The target was the N-terminal region of a MaoC-like dehydratase domain-containing protein from Virgibacillus dokdonensis, and the binder was a nanobody.

Target sequence: MRYRQQIKLTNAWIKRYAQSIGAPLQQKNNAFIAPSTMPTIFWQCFPNPPLHNCVVIHGSQQFIYSKPLVSGMVLDCELTLVKRKKLDTYTFFVFELTCKYNNCICVVSTITLKQVGVSTEVKSNK

Starting nanobody: QVQLQESGGGLVQAGGSLRLSCAASEHTSSIDKVGWFRQAPGKEREFVAAILEFAELTYYADSVKGRFTISRDNAKRTQYLQMSSLKPEDTAVYYCAAWEFDYSSGIYRFNGYWGQGTQVTVSS

Folding the sequences together gives this model.
Amino acid sequence: MRYRQQIKLTNAWIKRYAQSIGAPLQQKNNAFIAPSTMPTIFWQCFPNPPLHNCVVIHGSQQFIYSKPLVSGMVLDCELTLVKRKKLDTYTFFVFELTCKYNNCICVVSTITLKQVGVSTEVKSNK
Amino acid sequence: QVQLQESGGGLVQAGGSLRLSCAASEHTSSIDKVGWFRQAPGKEREFVAAILEFAELTYYADSVKGRFTISRDNAKRTQYLQMSSLKPEDTAVYYCAAWEFDYSSGIYRFNGYWGQGTQVTVSS
Repeated sequence: MRYRQQIKLTNAWIKRYAQSIGAPLQQKNNAFIAPSTMPTIFWQCFPNPPLHNCVVIHGSQQFIYSKPLVSGMVLDCELTLVKRKKLDTYTFFVFELTCKYNNCICVVSTITLKQVGVSTEVKSNK
Repeated sequence: QVQLQESGGGLVQAGGSLRLSCAASEHTSSIDKVGWFRQAPGKEREFVAAILEFAELTYYADSVKGRFTISRDNAKRTQYLQMSSLKPEDTAVYYCAAWEFDYSSGIYRFNGYWGQGTQVTVSS
């Protein structure tokens, strides 16, 4: 199961993410450098992840960088479901995220997410 | 806290148009994502459209692409779903939604706010 999306790295988004994690904002040549953990949040950009209406807890992640991510890049990203395993109170998902700029891989990320079980399938209006 | 209220639903003939509105009860300057979902009887709630504010990304489900347009008022308290070329399979309760992302504890979570829903019925 594969999902594709173009993801634009805006100045505002890098600033928002860096502020959220308490990281200093790094800049080179009038472009902000995305904190190395930022691909963690890219899965939210995909239209049909099975997790939109669930509480999701980040489990773990791994990043392999070939090129830093900087503001102004438009990345061609592919999210692949590598593993799905249902446990007693959680469903584990392992995704592989590949982000390319100008046909060259910048980062490959392995992301583990935990979906809390049936009690997290919220259908109520609040 | 934040409450979302949908309006603009109703009965419409196939091929017609409707515009749904979603108003927030308070200022929501920390909202990272806004969107619309729908749920037909006996089906799971499905994604329709979203705006991811800081990424400047607007995207749609394949089933509505080219027919529906999500937008947001510059005042940032109202979002809209313009629906055109409506089909009977678009019949559903439509929910507006807004999310803020919480990274502060090292636990990555979505905090979502949902409206009560508005019925859209498309007759043939």

The site spanned a helical face of the target (Trp13, Arg16, Tyr17, Ser20 and Ile41 to Cys45), a loop from Phe46 to Cys54, and strand residues including Lys8 and Val55 to His58. Numbering is sequential along each chain, with no antibody scheme applied. All structures and effects here came from a structural model and are plausible but untested predictions.

Round 1 introduced F54L+I107V+F110S, which was predicted to bind more tightly than the starting design. In CDR2, Leu54 kept the backbone hydrogen bond to target Thr10 and still lay against Trp13 and Arg16, though no longer Ala12. In CDR3, Ile107 had only grazed target Ile57, whereas Val107 nestled against Trp43, Val56 and His58. Ser110 reached target Val55, where phenylalanine had found no steady partner. Smaller side chains may have let the nanobody reseat itself, but no single substitution could be credited. This design became the baseline.

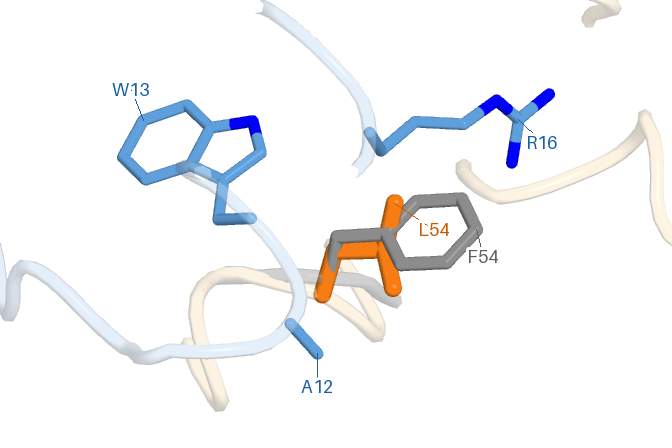
F54L beside target Ala12, Trp13 and Arg16, with the old side chain gray, the new one orange and target residues blue. Throughout, dashed lines are the polar contacts of just the one model drawn; the text goes by what most predictions agree on, which may be fewer bonds.

In round 2, K33A+A55P was predicted to diminish binding sharply. Lys33 in CDR1 had hydrogen bonded to the backbone of target Gln44, which alanine's methyl group cannot do. Pro55 retained target Trp13 and added Cys45, but the binder moved and its neighboring Leu54 lost the bond to Thr10. Either the missing lysine or a stiffened CDR2 could have been responsible.

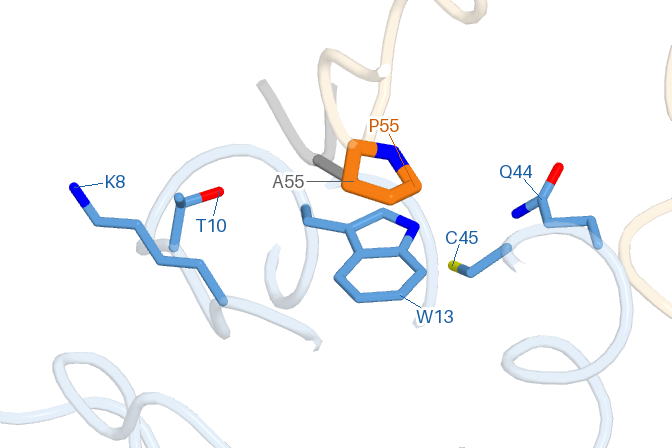
A55P with target Lys8, Thr10, Trp13, Gln44 and Cys45.

Round 3, Y59T+Y103S, left predicted binding essentially unchanged, and the baseline stayed. Tyr59 in CDR2 had bonded to the target's Gln44 backbone and covered Cys45 to Pro47; threonine kept only Pro47. Tyr103 in CDR3 had bonded to target Trp13 and spread across the helical face, while serine merely brushed Ser20. New contacts in a shifted pose, including binder Phe101 against target Arg16, may have compensated.

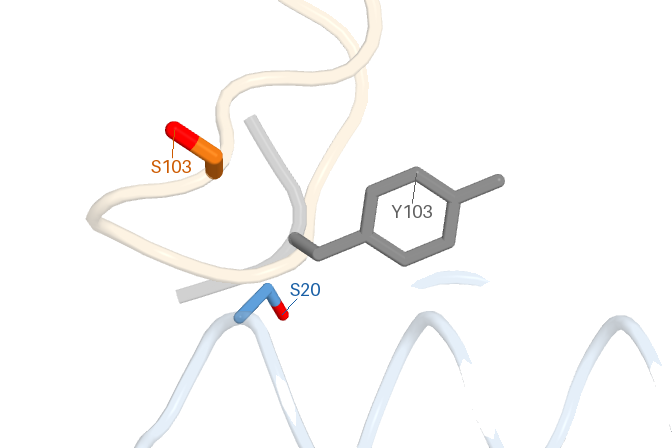
Y103S near target Ser20, with the old binder overlaid on the new pose.

L54F+Y103F+V107I, in round 4, underperformed severely in silico. It restored two starting residues and removed the hydroxyl of Tyr103, the likely partner of target Trp13. No reliable pose emerged, so contacts could not explain the result. Since serine had been tolerated at 103, losing that bond alone seemed an insufficient cause.

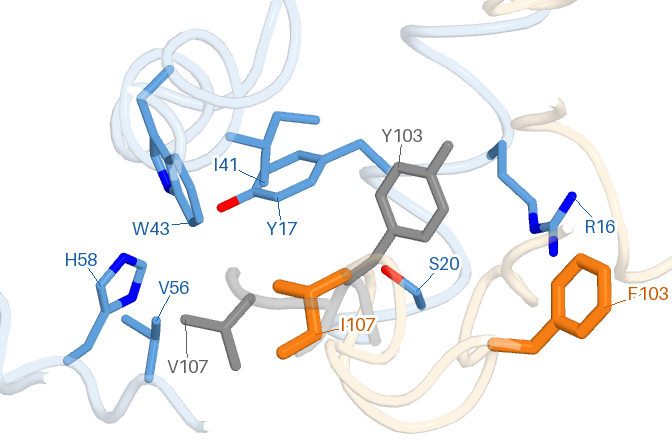
Y103F+V107I placed on the baseline pose, with target Arg16, Tyr17, Ser20, Ile41, Trp43, Val56 and His58.

Round 5 tested Y103V+S110R, and predicted binding was greatly reduced. Of the tyrosine's target partners, Val103 retained only Ser20. Arg110 exchanged target Val55 for Val56, bonding to its backbone, while the binder shifted and Val107 lost target His58. Given that a small residue at 103 had been tolerated, the long, charged arginine was the more plausible culprit.

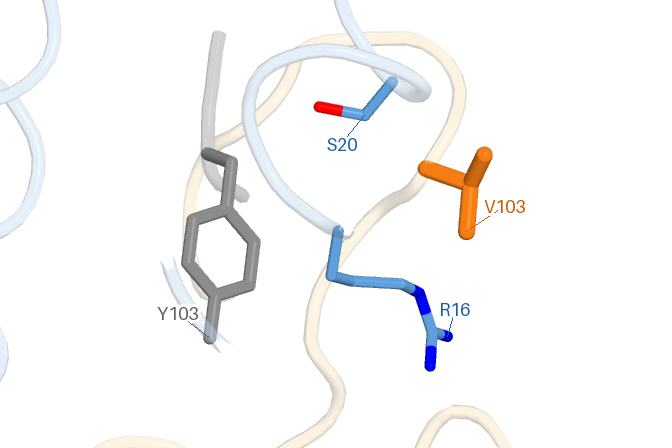
Y103V near target Arg16 and Ser20, with the old binder overlaid on the new pose.

For round 6, S30D+W99T+V107L was predicted to be strongly deleterious. Ser30 and Trp99 had only skimmed target Arg16 and His52, respectively, whereas Val107 had been well seated against Trp43, Val56 and His58. Leucine might have fitted poorly there, or removing tryptophan might have unsettled CDR3, but the model found no credible complex to inspect.

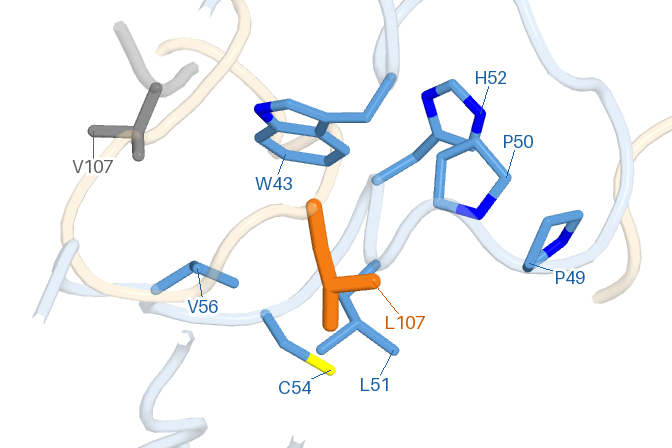
V107L placed on the baseline pose, with target Trp43, Pro49 to His52, Cys54 and Val56.

Round 7's S29T+S30V+E56Y was predicted to bind much more weakly, also without a dependable pose. Tyrosine could not reproduce the salt bridge between CDR2's Glu56 and target Lys8. The branched residues in CDR1 may also have disturbed Ser29's backbone bond to target Arg16, although neither explanation could be confirmed.

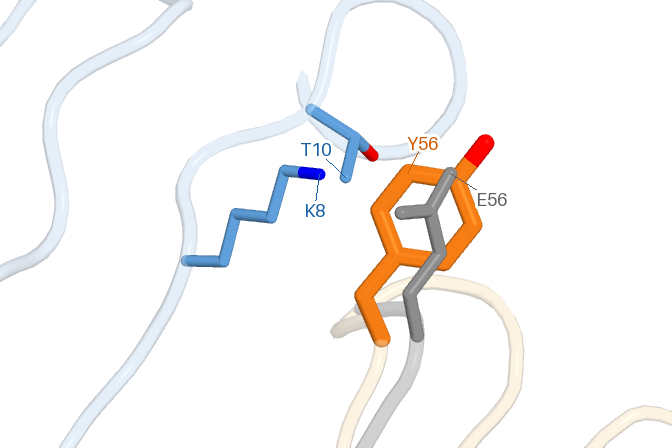
E56Y placed on the baseline pose, with target Lys8 and Thr10.

With A55T+S104T in round 8, predicted binding was reduced. Thr55 met target Trp13 just as alanine had, and Thr104 lost serine's faint contact with Ser20 and Ile21. Elsewhere, binder Lys33 and Leu52 both let go of target Gln44, suggesting that the extra bulk was felt beyond the substituted positions.

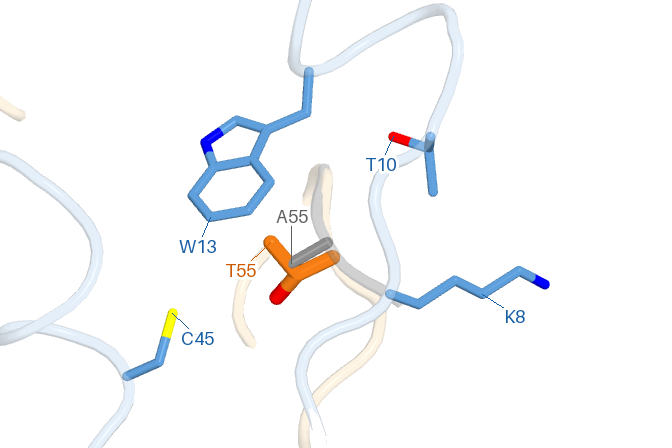
A55T with target Lys8, Thr10, Trp13 and Cys45.

Round 9 paired Y103L+S110V and was predicted to be neutral, so it was not adopted. Leu103 touched only target Ser20, giving up the tyrosine's broad coverage. Val110 left target Val55 for Trp43 and Val56, pairing with the latter backbone to backbone. A compact hydrophobic residue suited that patch and may have offset the loss.

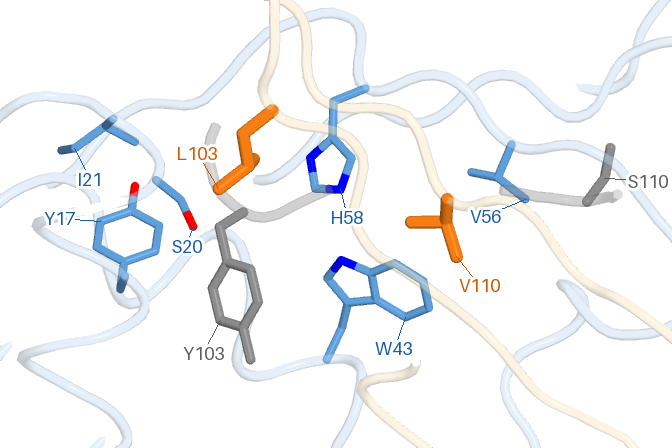
Y103L+S110V with target Tyr17, Ser20, Ile21, Trp43, Val56 and His58, the old binder overlaid on the new pose.

In round 10, Y59W+V107H performed about as well as the baseline in silico and did not replace it. Trp59 still covered target Cys45 and Pro47, with its hydrogen bond moving from the Gln44 backbone to that of Cys45. The more polar His107 made only glancing contacts where valine had fitted closely. New backbone bonds from binder Ser30 and Gly106 perhaps balanced this and the lost framework contacts.

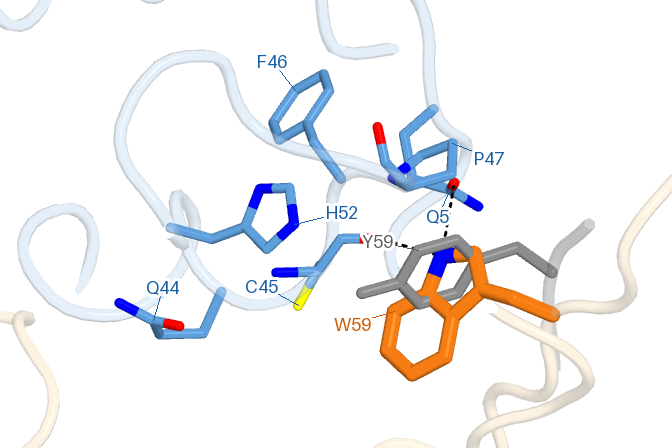
Y59W with target Gln5, Gln44 to Pro47 and His52.

Predicted binding was effectively unchanged by S29A+G106V in round 11, and the baseline was retained. Ala29 lost the backbone bond to target Arg16. In CDR3, Gly106 had bonded to target Trp43, whereas Val106 paired with the His58 backbone and binder Tyr108 with that of Val56. This strand-like pairing apparently made up for the losses.

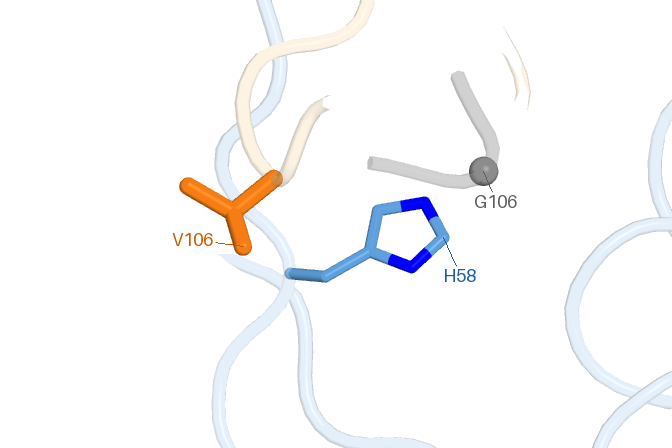
G106V beside target His58, with the old binder overlaid on the new pose.

Round 12 brought V34T+F101L, which outperformed the baseline in silico and replaced it. Position 34 made no steady target contact as either residue. In CDR3, Leu101 kept phenylalanine's contact with target Gln44 but lost Ile41. The binder resettled, and its Lys33 and Gly106 formed new hydrogen bonds with Gln44, so the benefit was probably indirect.

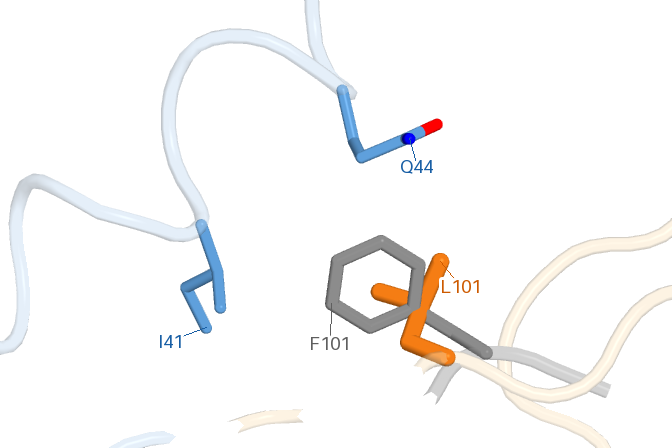
F101L with target Ile41 and Gln44.

W99Q+Y108W, tried in round 13, was predicted to bind more weakly. Tyr108 had rested against target Gln44, and the larger tryptophan found no lasting partner. Neither residue at 99 engaged the target steadily, so any cost there may have come through the shape of CDR3.

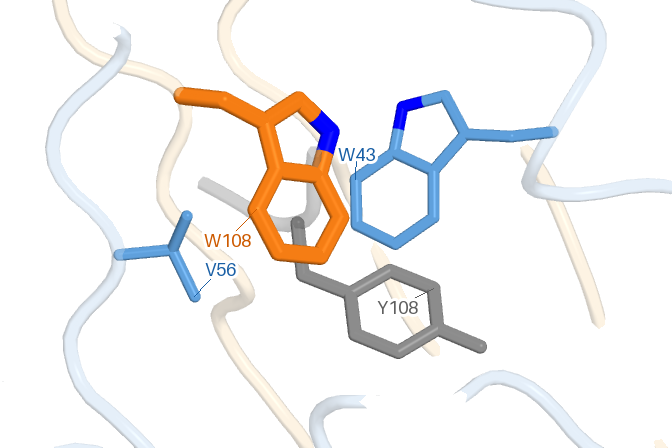
Y108W near target Trp43 and Val56, with the old binder overlaid on the new pose.

In round 14, L101Y+N111D was predicted to boost binding. Where leucine had met only target Gln44, Tyr101 also contacted Ile41, Trp43 and His58 and hydrogen bonded to the last two. A ring with a polar tip suited this mix of hydrophobic surface and polar ring nitrogens. Asn111 had hovered near the target's C-terminal tail, while Asp111 settled against Asn53 and Cys54 in the adjusted pose. Both substitutions were carried into the new baseline, their separate contributions unknown.

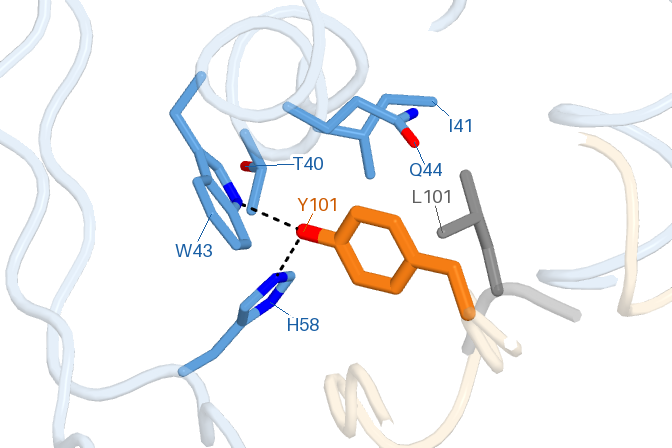
L101Y with target Thr40, Ile41, Trp43, Gln44 and His58.

Round 15, K33T+G106L, fell far short of that baseline in silico. The shorter Thr33 lost lysine's bond to the target's Gln44 backbone. Leu106 pressed against target Trp43 and His58 but gave up glycine's backbone pairing with His58. Valine had been tolerated at 106 on an earlier baseline, whereas both variants lacking Lys33 fared badly, which pointed toward the lysine without proving it.

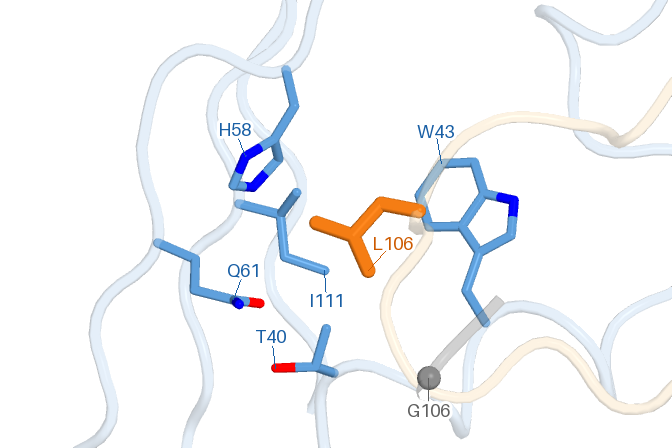
G106L with target Thr40, Trp43, His58, Gln61 and Ile111, the old binder overlaid on the new pose.

Y108F+D111P, in round 16, was predicted to be highly deleterious. Phe108 reached more widely, to target Pro49 through His52 and Leu113, but lost tyrosine's backbone pairing with Val56. Pro111 abandoned target Asn53 and Cys54, and binder Tyr101 lost its bond to Trp43. Proline's constrained backbone may have distorted CDR3, and the added hydrophobic contact evidently did not compensate.

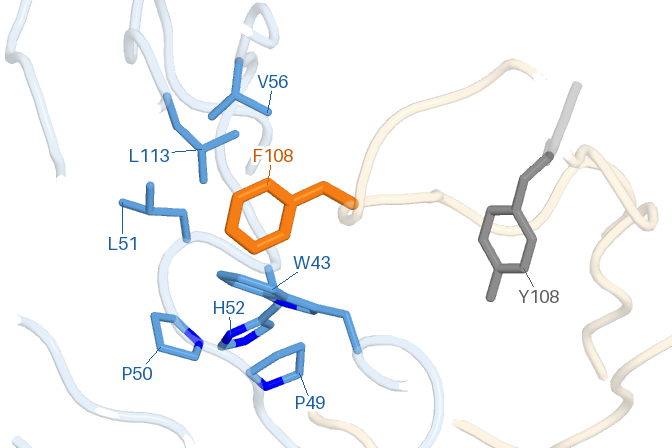
Y108F with target Trp43, Pro49 to His52, Val56 and Leu113, the old binder overlaid on the new pose.

The best design was that of round 14, carrying V34T+F54L+F101Y+I107V+F110S+N111D relative to the start. It was predicted to bind far more tightly than the starting nanobody, with a confidently modelled interface.

Best design: QVQLQESGGGLVQAGGSLRLSCAASEHTSSIDKTGWFRQAPGKEREFVAAILELAELTYYADSVKGRFTISRDNAKRTQYLQMSSLKPEDTAVYYCAAWEYDYSSGVYRSDGYWGQGTQVTVSS

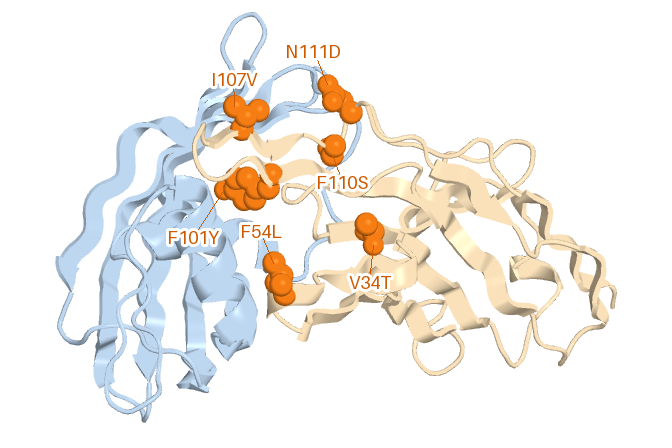
The whole final complex, with the target pale blue, the binder pale orange and side chains differing from the start as orange spheres.

The predictions favored a CDR3 running along target Leu51 to His58, held by hydrogen bonds from binder Gly106, Tyr108 and a small Ser110, with Asp111 alongside and Tyr101 bridging target Trp43 and His58. They also favored Lys33 reaching the target's Gln44 backbone, Leu54 and a small Ala55 against target Trp13, and an acidic Glu56 opposite Lys8. Binder positions 59 and 103 tolerated some replacements despite their extensive contacts. Designs fared poorly with shorter residues at 33, proline at 55 or 111, leucine or isoleucine replacing Val107, arginine at 110, or replacements of Trp99 or Tyr108. Because each came with other substitutions, these are changes the predictions suggest avoiding, with individual effects still uncertain.